Q: What chemical problem does this site pose for a binder?

A: It is mixed. Helices on the target offer greasy side chains (Met138, Val140, Leu142, Met173, Leu176) among charged ones: Glu27 and Glu139 are acidic, while Lys26, Arg146 and Lys177 are basic. A binder has to cover the grease without leaving those charges and the nearby polar groups unsatisfied.

Q: Which molecules are we discussing?

A: The target is gamma-glutamylcyclotransferase from Branchiostoma, and the binder is a nanobody that reaches it through three loops, CDR1 to CDR3. Everything here, structures and outcomes alike, is computed; nothing was measured in an assay. Numbering runs sequentially along each chain.

Q: Then here are the starting sequences.
Target: MRNFVRFMMAGKDTFLYFGYGSNLLKERIQINSPTAQFKAIGNVQDYRLGFYGSWSRWGGGVATIDPTPGHTLWGVVWQIGMENLDALNKQEGVKDNDQGVYRPVELSVKTSTGETLTCRSYRIIDTSQPNLPSPQYMEVLLGGARQQGLPEEYIRELAEIQTNDYKGPVQIMEDLKKNSKS
Starting nanobody: QVQLVESGGGLVQPGGSLRLSCAASGSTGFFFYRGWYRQAPGKQRELVAHIGMLGTTDYADSVKGRFTISRDNAKNTVYLQMNSLKPEDTAVYYCNELSIPRADGGGGAGGLYGSWGQGTQVTVSS

Structure prediction before any mutation:
């Protein structure tokens, strides 16, 4: 599973990454992966979002993809410079022998134009603790979905996801303000 | 381009109340937060209160229990109800929004924008 093979066709010294959570927002993914560039929106079949864990950085559960026959999950394919791979892995808490938070996976993503792209992505290792995301986490996810133009029907489904009532700080929201345009 | 117009400032006695309004135009209707910062003479601009798209609120400690932020989505307007006003609340109050315009034709053109209003004066006479 963790033996990711780089076979990206996106050009020299890059890889393709499929994001479906907080990394739907360009200004979020570019905090740790400043070379990230939009490639396409796309989907994977037979998956849906699930939320797990208790992460102080976000005040709740964070997203993964759960095998779910009949469901379609949308996200963004980012083209990212190889120099950002270690930072992305660190953001995802990747560790040897599945001792971290997420593990890398390979997904076949169908773009909105019909092309199939093989992409690096990430799945939570420990799904034993379902937990609601914070409102701030979902605001970033929904903001990214709208920014990238995911299908309106899918965005409506995302907007129905229940959140917890976390009211504490989320540092990433301050980082987004610093990265915003005026 | 988002344009923010504040109203509702003025002069009030200590213990009084004011209600500020911030109407937005040019917005997609999605914002991470909209709210109020204030700046007293010689001081840095500081957060007063803001409200997120999903209704989350954040208040400065100095205003908790006295100020209430709320929103009217139909009017694209955010309100700050300021009760039990003190001389220390005297400042120019600025509406601020962090938002996303609608992205057409794909994701690469989208942005994240911070916007400021022109400010409205609140004066609490001692």
The first variant is Tyr33→Asp/Gly110→Trp/Leu112→Tyr. In the start, CDR1 Tyr33 packs against the target's Lys177. In CDR3, Gly110 makes a backbone hydrogen bond to Lys26, and Leu112 covers Glu27 and Ser180. Is this variant worth synthesizing if my goal is tighter binding?

A: No, it is predicted to bind far worse, so the start remains the running best. The model gives no trustworthy placement for the new residues. Two bulky aromatics and a new charge arriving together may be too much for the loops to absorb, but no one change can be blamed.

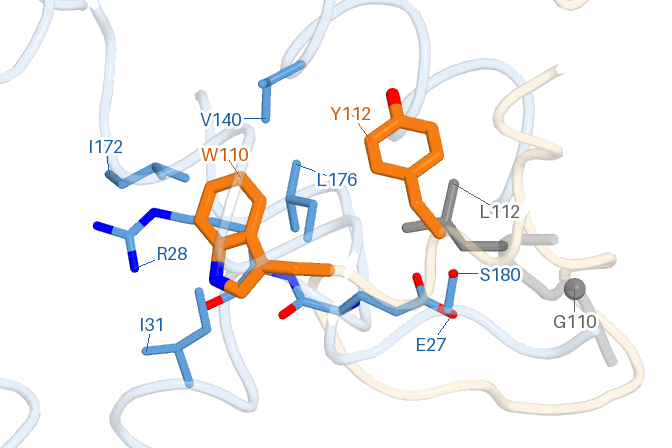
Gly110→Trp and Leu112→Tyr laid onto the starting pose, old side chains gray, new ones orange, and target residues including Glu27, Leu176 and Ser180 blue. These views use one predicted model apiece and draw its polar contacts as dashes; a bond that most other predictions lack is treated as absent in the text.

Q: Next is Phe32→Leu/Gly52→Asn/Gly106→Ser. CDR1 Phe32 packs on the target's Val140 and Met173. Gly52 in CDR2 grazes Glu139, and Gly106 in CDR3 grazes Phe38 and Gln148. Where does the variant stand relative to the running best in terms of binding?

A: Well behind it, by prediction. The modelled interface is too uncertain to read new contacts from, so the contacts don't explain the loss. Replacing two glycines, which can cost loop flexibility, is one possible reason.

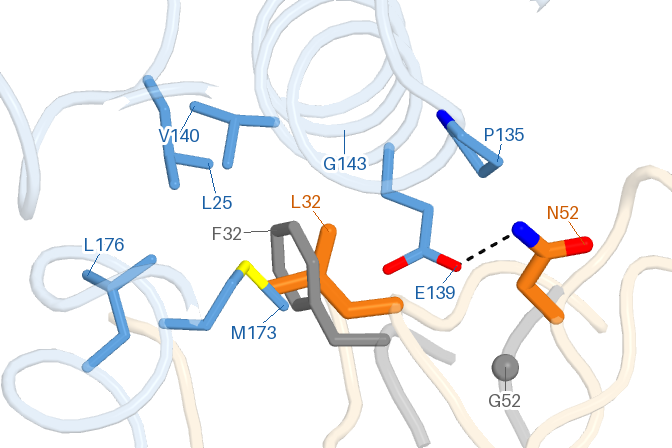
Phe32→Leu and Gly52→Asn, with target residues including Glu139, Val140 and Met173.

Q: How does binding shift, if at all, with Phe32→Tyr/Leu54→Lys/Gly111→Ser? Phe32 is as before. CDR2 Leu54 packs on the target's Pro135, Met138, Glu139 and Leu142, with a backbone hydrogen bond to Glu139. CDR3 Gly111 only brushes Glu27 and Gln147.

A: It shifts sharply downward in the prediction. No dependable contacts emerge for the new residues. Lysine in place of Leu54 probably puts a charge where the target offers mostly grease, though its partners may share the fault.

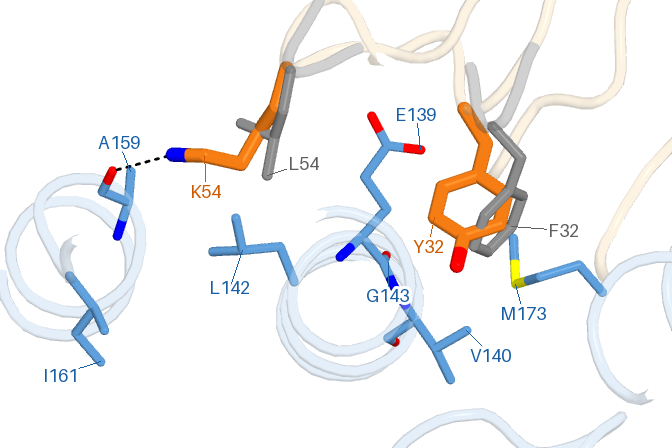
Leu54→Lys and Phe32→Tyr, with target residues including Glu139, Val140, Leu142 and Met173.

Q: I'm tempted to drop Ala103→Tyr/Gly108→Gln from the panel. Both sit in CDR3: Ala103 skims the target's Arg146 and Gln147, and Gly108 skims Phe38 and Gln148. Would that mean missing a better binder?

A: No, drop it; binding is predicted to decline, though less drastically than in the variants so far. Tyr103 does find packing on Gln148 and Gly149, but Gln108 settles on nothing. A larger contact at 103 apparently doesn't pay for the whole change.

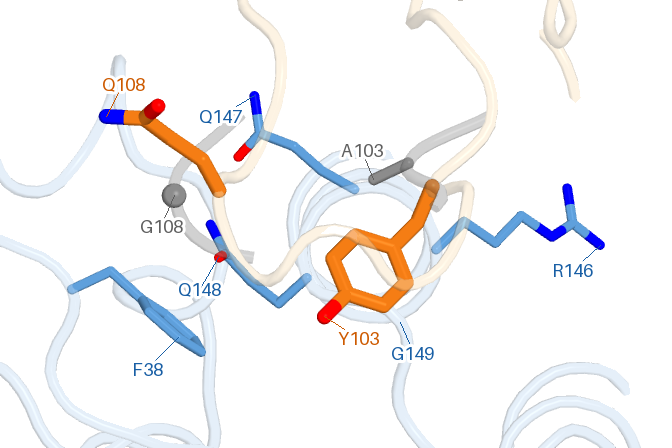
Ala103→Tyr and Gly108→Gln, with target residues Phe38, Arg146, Gln147, Gln148 and Gly149.

Q: What's the binding outcome of Gly52→Ala/Leu98→Asn/Tyr113→Phe? Gly52 grazes the target's Glu139, while in CDR3 Leu98 packs on Ser180 and Tyr113 on Lys181.

A: A large predicted reduction. The model can't place the three residues reliably, so the cause stays open. Asparagine does give up the greasy surface of Leu98, which may contribute.

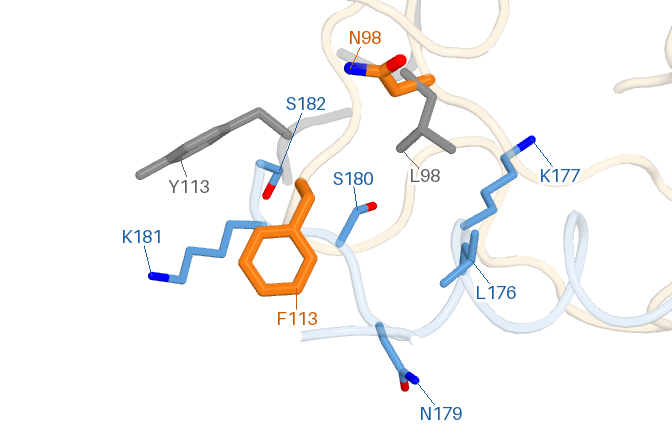
Tyr113→Phe and Leu98→Asn laid onto the earlier pose, with target residues including Leu176, Ser180 and Lys181.

Q: Is Phe32→Leu/Gly111→Ser worth synthesizing for tighter binding? Phe32 still packs on the target's Val140 and Met173, and Gly111 still merely brushes Glu27 and Gln147.

A: Yes, likely worth it: it is predicted to bind better, and both changes carry forward into a new running best. Leu32 now packs on Met173 and Leu176, and Ser111 hydrogen-bonds to Lys26, replacing the backbone bond from Gly110. A polar serine plausibly suits that lysine, but the two changes weren't separated.

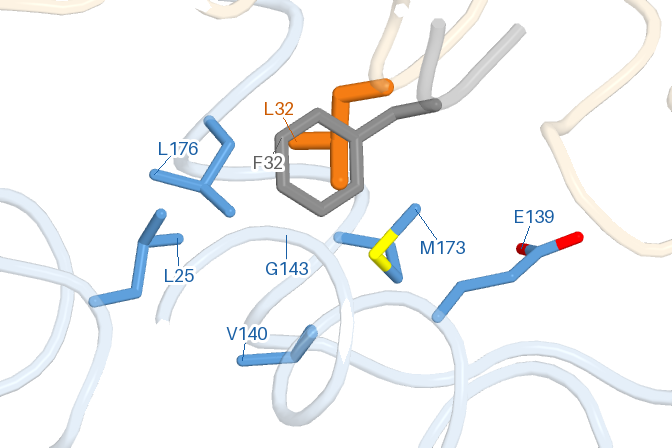
Phe32→Leu, with target residues including Val140, Met173 and Leu176.

Q: Where does Leu32→Met/Leu98→Ile/Ile100→Pro stand against this running best? Leu32 packs on the target's Met173 and Leu176, Leu98 on Ser180, and CDR3 Ile100 on Gly143, Arg146 and Gln147.

A: Far behind, by prediction. Met32 moves to Leu25 and Gly143, Ile98 hardly reaches Ser180, and Pro100 keeps only Gln147. The shrunken packing in CDR3 is a likely cause, shared between two changes.

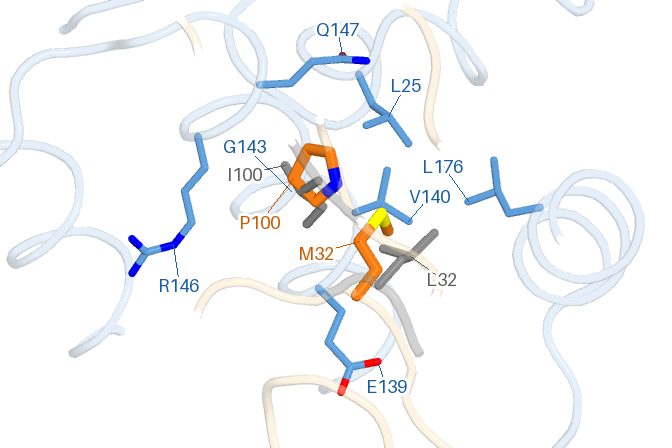
Leu32→Met and Ile100→Pro, with target residues including Leu25, Gly143, Gln147 and Leu176.

Q: How might binding shift with Leu54→Glu/Thr56→Ile/Asp58→Asn? All are in CDR2. Leu54 packs on the target's Met138, Glu139 and Leu142; Thr56 packs on Pro135, Gln136 and Glu139 and hydrogen-bonds to Glu139; Asp58 forms a salt bridge with Lys177 but lies near the like-charged Glu174.

A: Downward, according to the model. Glu54 gains a salt bridge with Arg146 but loses Met138, Ile56 loses the hydrogen bond, and Asn58 holds nothing steadily. The one new charge pair seems not to cover those combined losses.

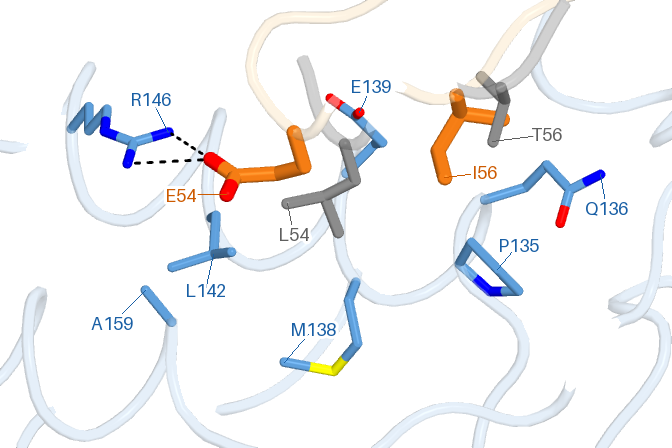
Leu54→Glu and Thr56→Ile, with target residues including Pro135, Glu139, Leu142 and Arg146.

Q: Suppose I drop Gly52→Ala/Asn96→Ser/Pro101→Asp. Gly52 grazes the target's Glu139, and in CDR3 Asn96 grazes Ser180 and Pro101 grazes Arg146 and Gln147. Am I missing a better binder?

A: No, binding is expected to be worse. Ala52 packs on Glu139, yet the unchanged Thr56 loses its packing on Pro135 and its hydrogen bond to Glu139. Even one added methyl group may disturb CDR2, although the other changes could contribute.

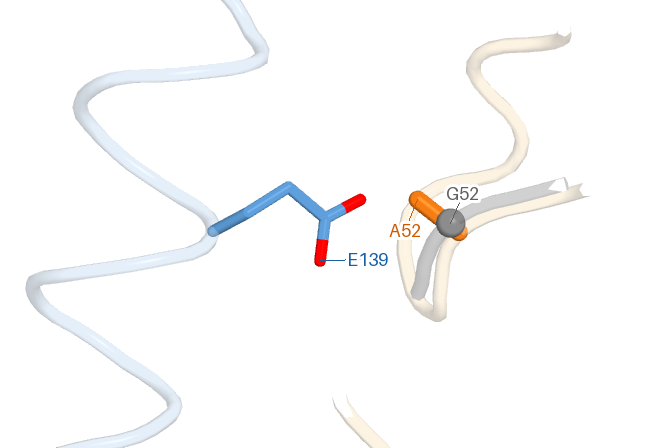
Gly52→Ala beside the target's Glu139.

Q: What's the outcome of Tyr33→Ala/Gly108→Phe/Leu112→Lys? Tyr33 now packs on the target's Lys177 and hydrogen-bonds to Ser180. Gly108 grazes Phe38, and Leu112 packs on Leu25 and Glu27 with a backbone hydrogen bond to Glu27.

A: A large reduction, by prediction. The new residues have no trustworthy placement. Alanine is too small to replace tyrosine's packing and has no side-chain hydrogen bond to offer, a plausible part of the loss.

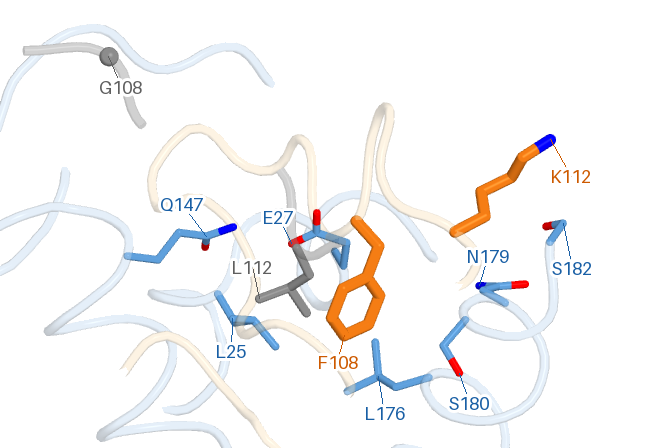
Leu112→Lys and Gly108→Phe laid onto the earlier pose, with target residues including Leu25, Glu27, Gln147 and Ser180.

Q: Is Leu98→Arg/Ala109→Gly/Gly114→Asp worth synthesizing? Leu98 packs on the target's Ser180, Ala109 makes a backbone hydrogen bond to Lys26, and Gly114 has no steady contact. All three are in CDR3.

A: Yes, likely: binding is predicted to improve, and all three changes join the running best. Arg98 still packs on Ser180, Asp114 only grazes it, and Gly109 adds backbone hydrogen bonds to Gln147 and Gln148. His50 in CDR2 also gains a hydrogen bond to Lys177, while Leu32 loses its packing. Glycine's flexibility may help the backbone bonding, but credit can't be divided.

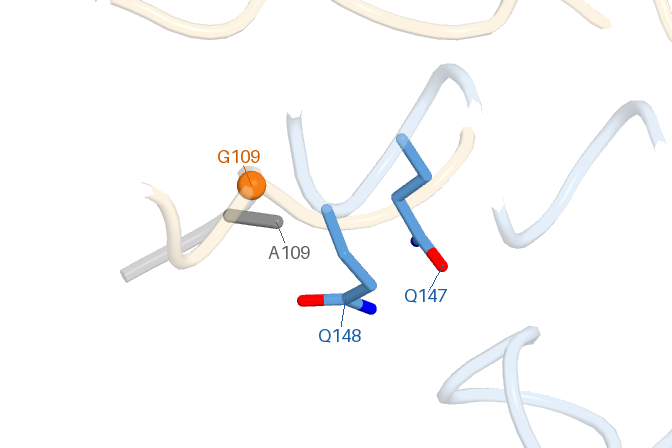
Ala109→Gly, with target residues Gln147 and Gln148.

Q: Where does Tyr33→Ile/Gly110→Ser/Ser111→Tyr stand relative to the new running best? Tyr33 touches the target's Lys177 and Ser180, Gly110 makes a backbone hydrogen bond to Gln147, and Ser111 hydrogen-bonds to Lys26.

A: Far behind, in the prediction, and the whole pose shifts. Ile33 packs on Met173 instead, Ser110 only grazes Lys26 and Gln147, and Tyr111 lands on Lys181. Isoleucine cannot supply tyrosine's polar contact, which probably hurts alongside the lost CDR3 hydrogen bonds.

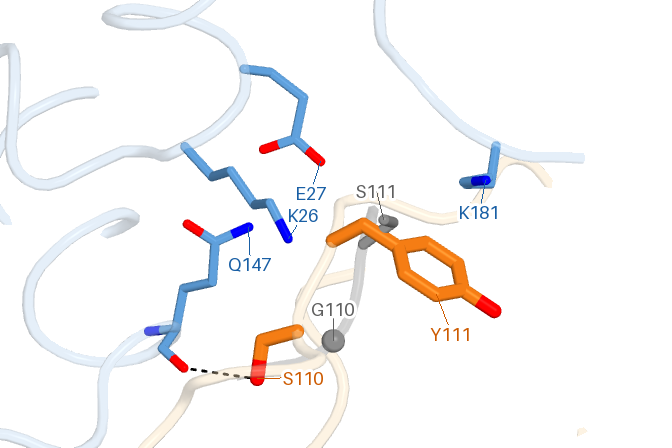
Ser111→Tyr and Gly110→Ser, with target residues Lys26, Glu27, Gln147 and Lys181.

Q: How does binding shift with Thr56→Leu/Ala103→Gln/Gly110→Tyr? Thr56 packs on the target's Pro135, Gln136 and Glu139 and hydrogen-bonds to Glu139 through both backbone and side chain. Ala103 skims residues 146 to 149, and Gly110 bonds to Gln147.

A: It is predicted to shift downward. Gln103 gains a hydrogen bond to the backbone of Gln147, and Tyr110 keeps its own backbone bond. But Leu56 packs on Gln136 and Lys167 and loses Glu139 altogether, and a greasy side chain can't replace that polar bond.

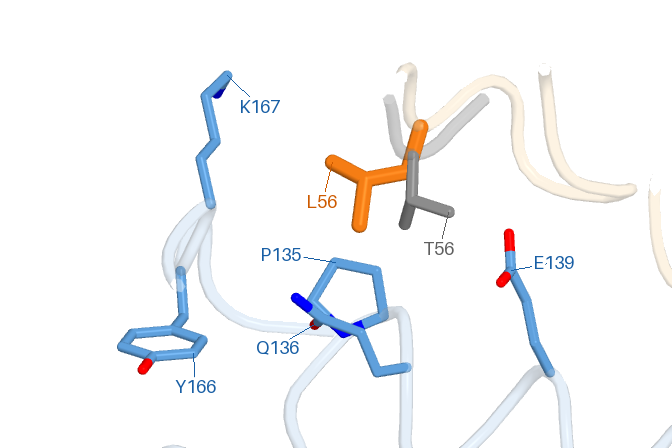
Thr56→Leu, with target residues including Pro135, Gln136, Glu139 and Lys167.

Q: Would dropping Phe30→Asp/Arg98→Thr cost me a better binder? CDR1 Phe30 packs on the target's Arg146, and Arg98 packs on Ser180.

A: No, drop it; predicted binding falls steeply. An acid facing Arg146 sounds attractive, but the model places neither new residue reliably. Losing the large aromatic surface of Phe30 may matter more, though Arg98 changed too.

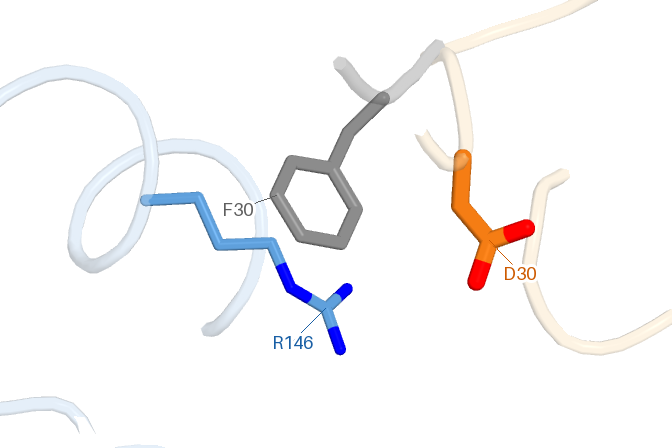
Phe30→Asp laid onto the earlier pose, beside the target's Arg146.

Q: What's the outcome of Thr56→Ile/Ser111→Tyr? Thr56 holds the target's Pro135, Gln136 and Glu139, and Ser111 hydrogen-bonds to Lys26.

A: A reduction, by prediction. Ile56 keeps Pro135 and Gln136 but loses Glu139, and Tyr111 packs on Lys26 and Glu27 without the hydrogen bond. Arg98 gains a hydrogen bond to the backbone of Leu176, evidently not enough. Trading polar bonds for bulk looks unfavorable at one or both positions.

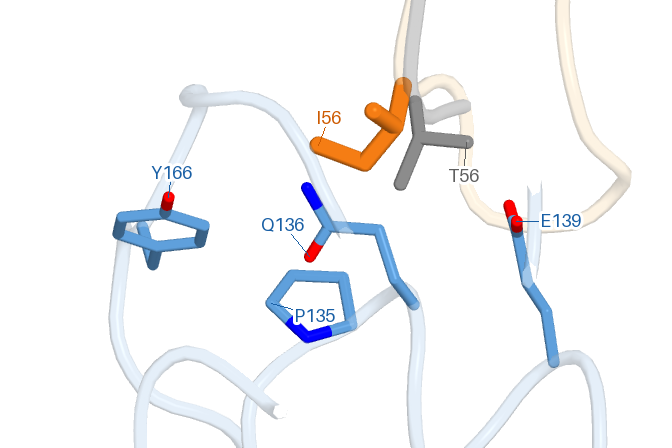
Thr56→Ile, with target residues Pro135, Gln136, Glu139 and Tyr166.

Q: Is Phe30→Glu/Thr56→Asn/Arg98→Thr worth synthesizing? The old residues touch Arg146, the Pro135 to Glu139 stretch, and Ser180 on the target, respectively.

A: No, it probably binds far worse. Again the new residues can't be placed with confidence. As with aspartate, glutamate at 30 gives up aromatic packing on Arg146, but three changes share the result.

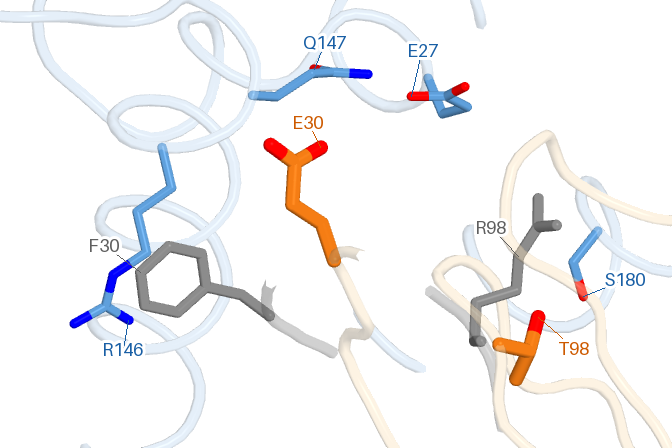
Phe30→Glu and Arg98→Thr laid onto the earlier pose, with target residues Glu27, Arg146, Gln147 and Ser180.

Q: And where does Leu54→His/Thr56→Asn stand? Leu54 packs on the target's Pro135, Met138, Glu139 and Leu142, and Thr56 has its packing and hydrogen bonds at Glu139.

A: Far behind the running best, by prediction. His54 keeps Glu139 and Leu142 but loses Pro135 and Met138. Asn56 keeps only Pro135. Histidine is more polar than leucine and probably suits this greasy patch less well, while the lost bonds at 56 likely add to the damage.

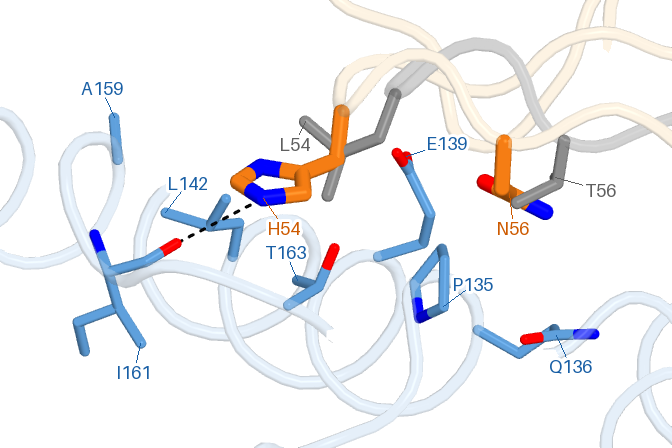
Leu54→His and Thr56→Asn, with target residues including Pro135, Gln136, Glu139 and Leu142.

Q: So which design ends up best?

A: The one carrying Phe32→Leu, Gly111→Ser, Leu98→Arg, Ala109→Gly and Gly114→Asp, predicted to bind far better than the start.
Best design: QVQLVESGGGLVQPGGSLRLSCAASGSTGFFLYRGWYRQAPGKQRELVAHIGMLGTTDYADSVKGRFTISRDNAKNTVYLQMNSLKPEDTAVYYCNERSIPRADGGGGGGSLYDSWGQGTQVTVSS

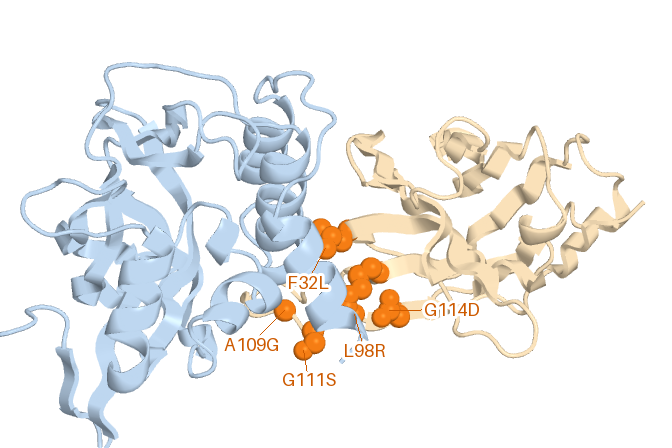
The whole modelled complex, target pale blue and nanobody pale orange, with the side chains that differ from the start as orange spheres.

Q: What does this target want from a binder?

A: The predictions favor a greasy leucine at 54, over Pro135, Met138 and Leu142; Lys, Glu and His there all came with losses. They favor a small polar threonine at 56, bonded to Glu139, over Ile, Leu or Asn. In CDR1, they favor keeping Tyr33 against Lys177 and Ser180, and aromatic Phe30 on Arg146 rather than an acid.

In CDR3, they favor Leu112 over Tyr or Lys, and Ser111 by Lys26 over tyrosine. Arg98 and Gly109 belong to an improved trio, so their separate worth is unknown. Leu32 is less settled: it appears in both a losing and a winning variant.

What to avoid, with some doubt, is replacing the glycines at 52, 108 and 110, since every variant that did so lost ground. Every variant combined changes, so each lesson is a lean, not a proof.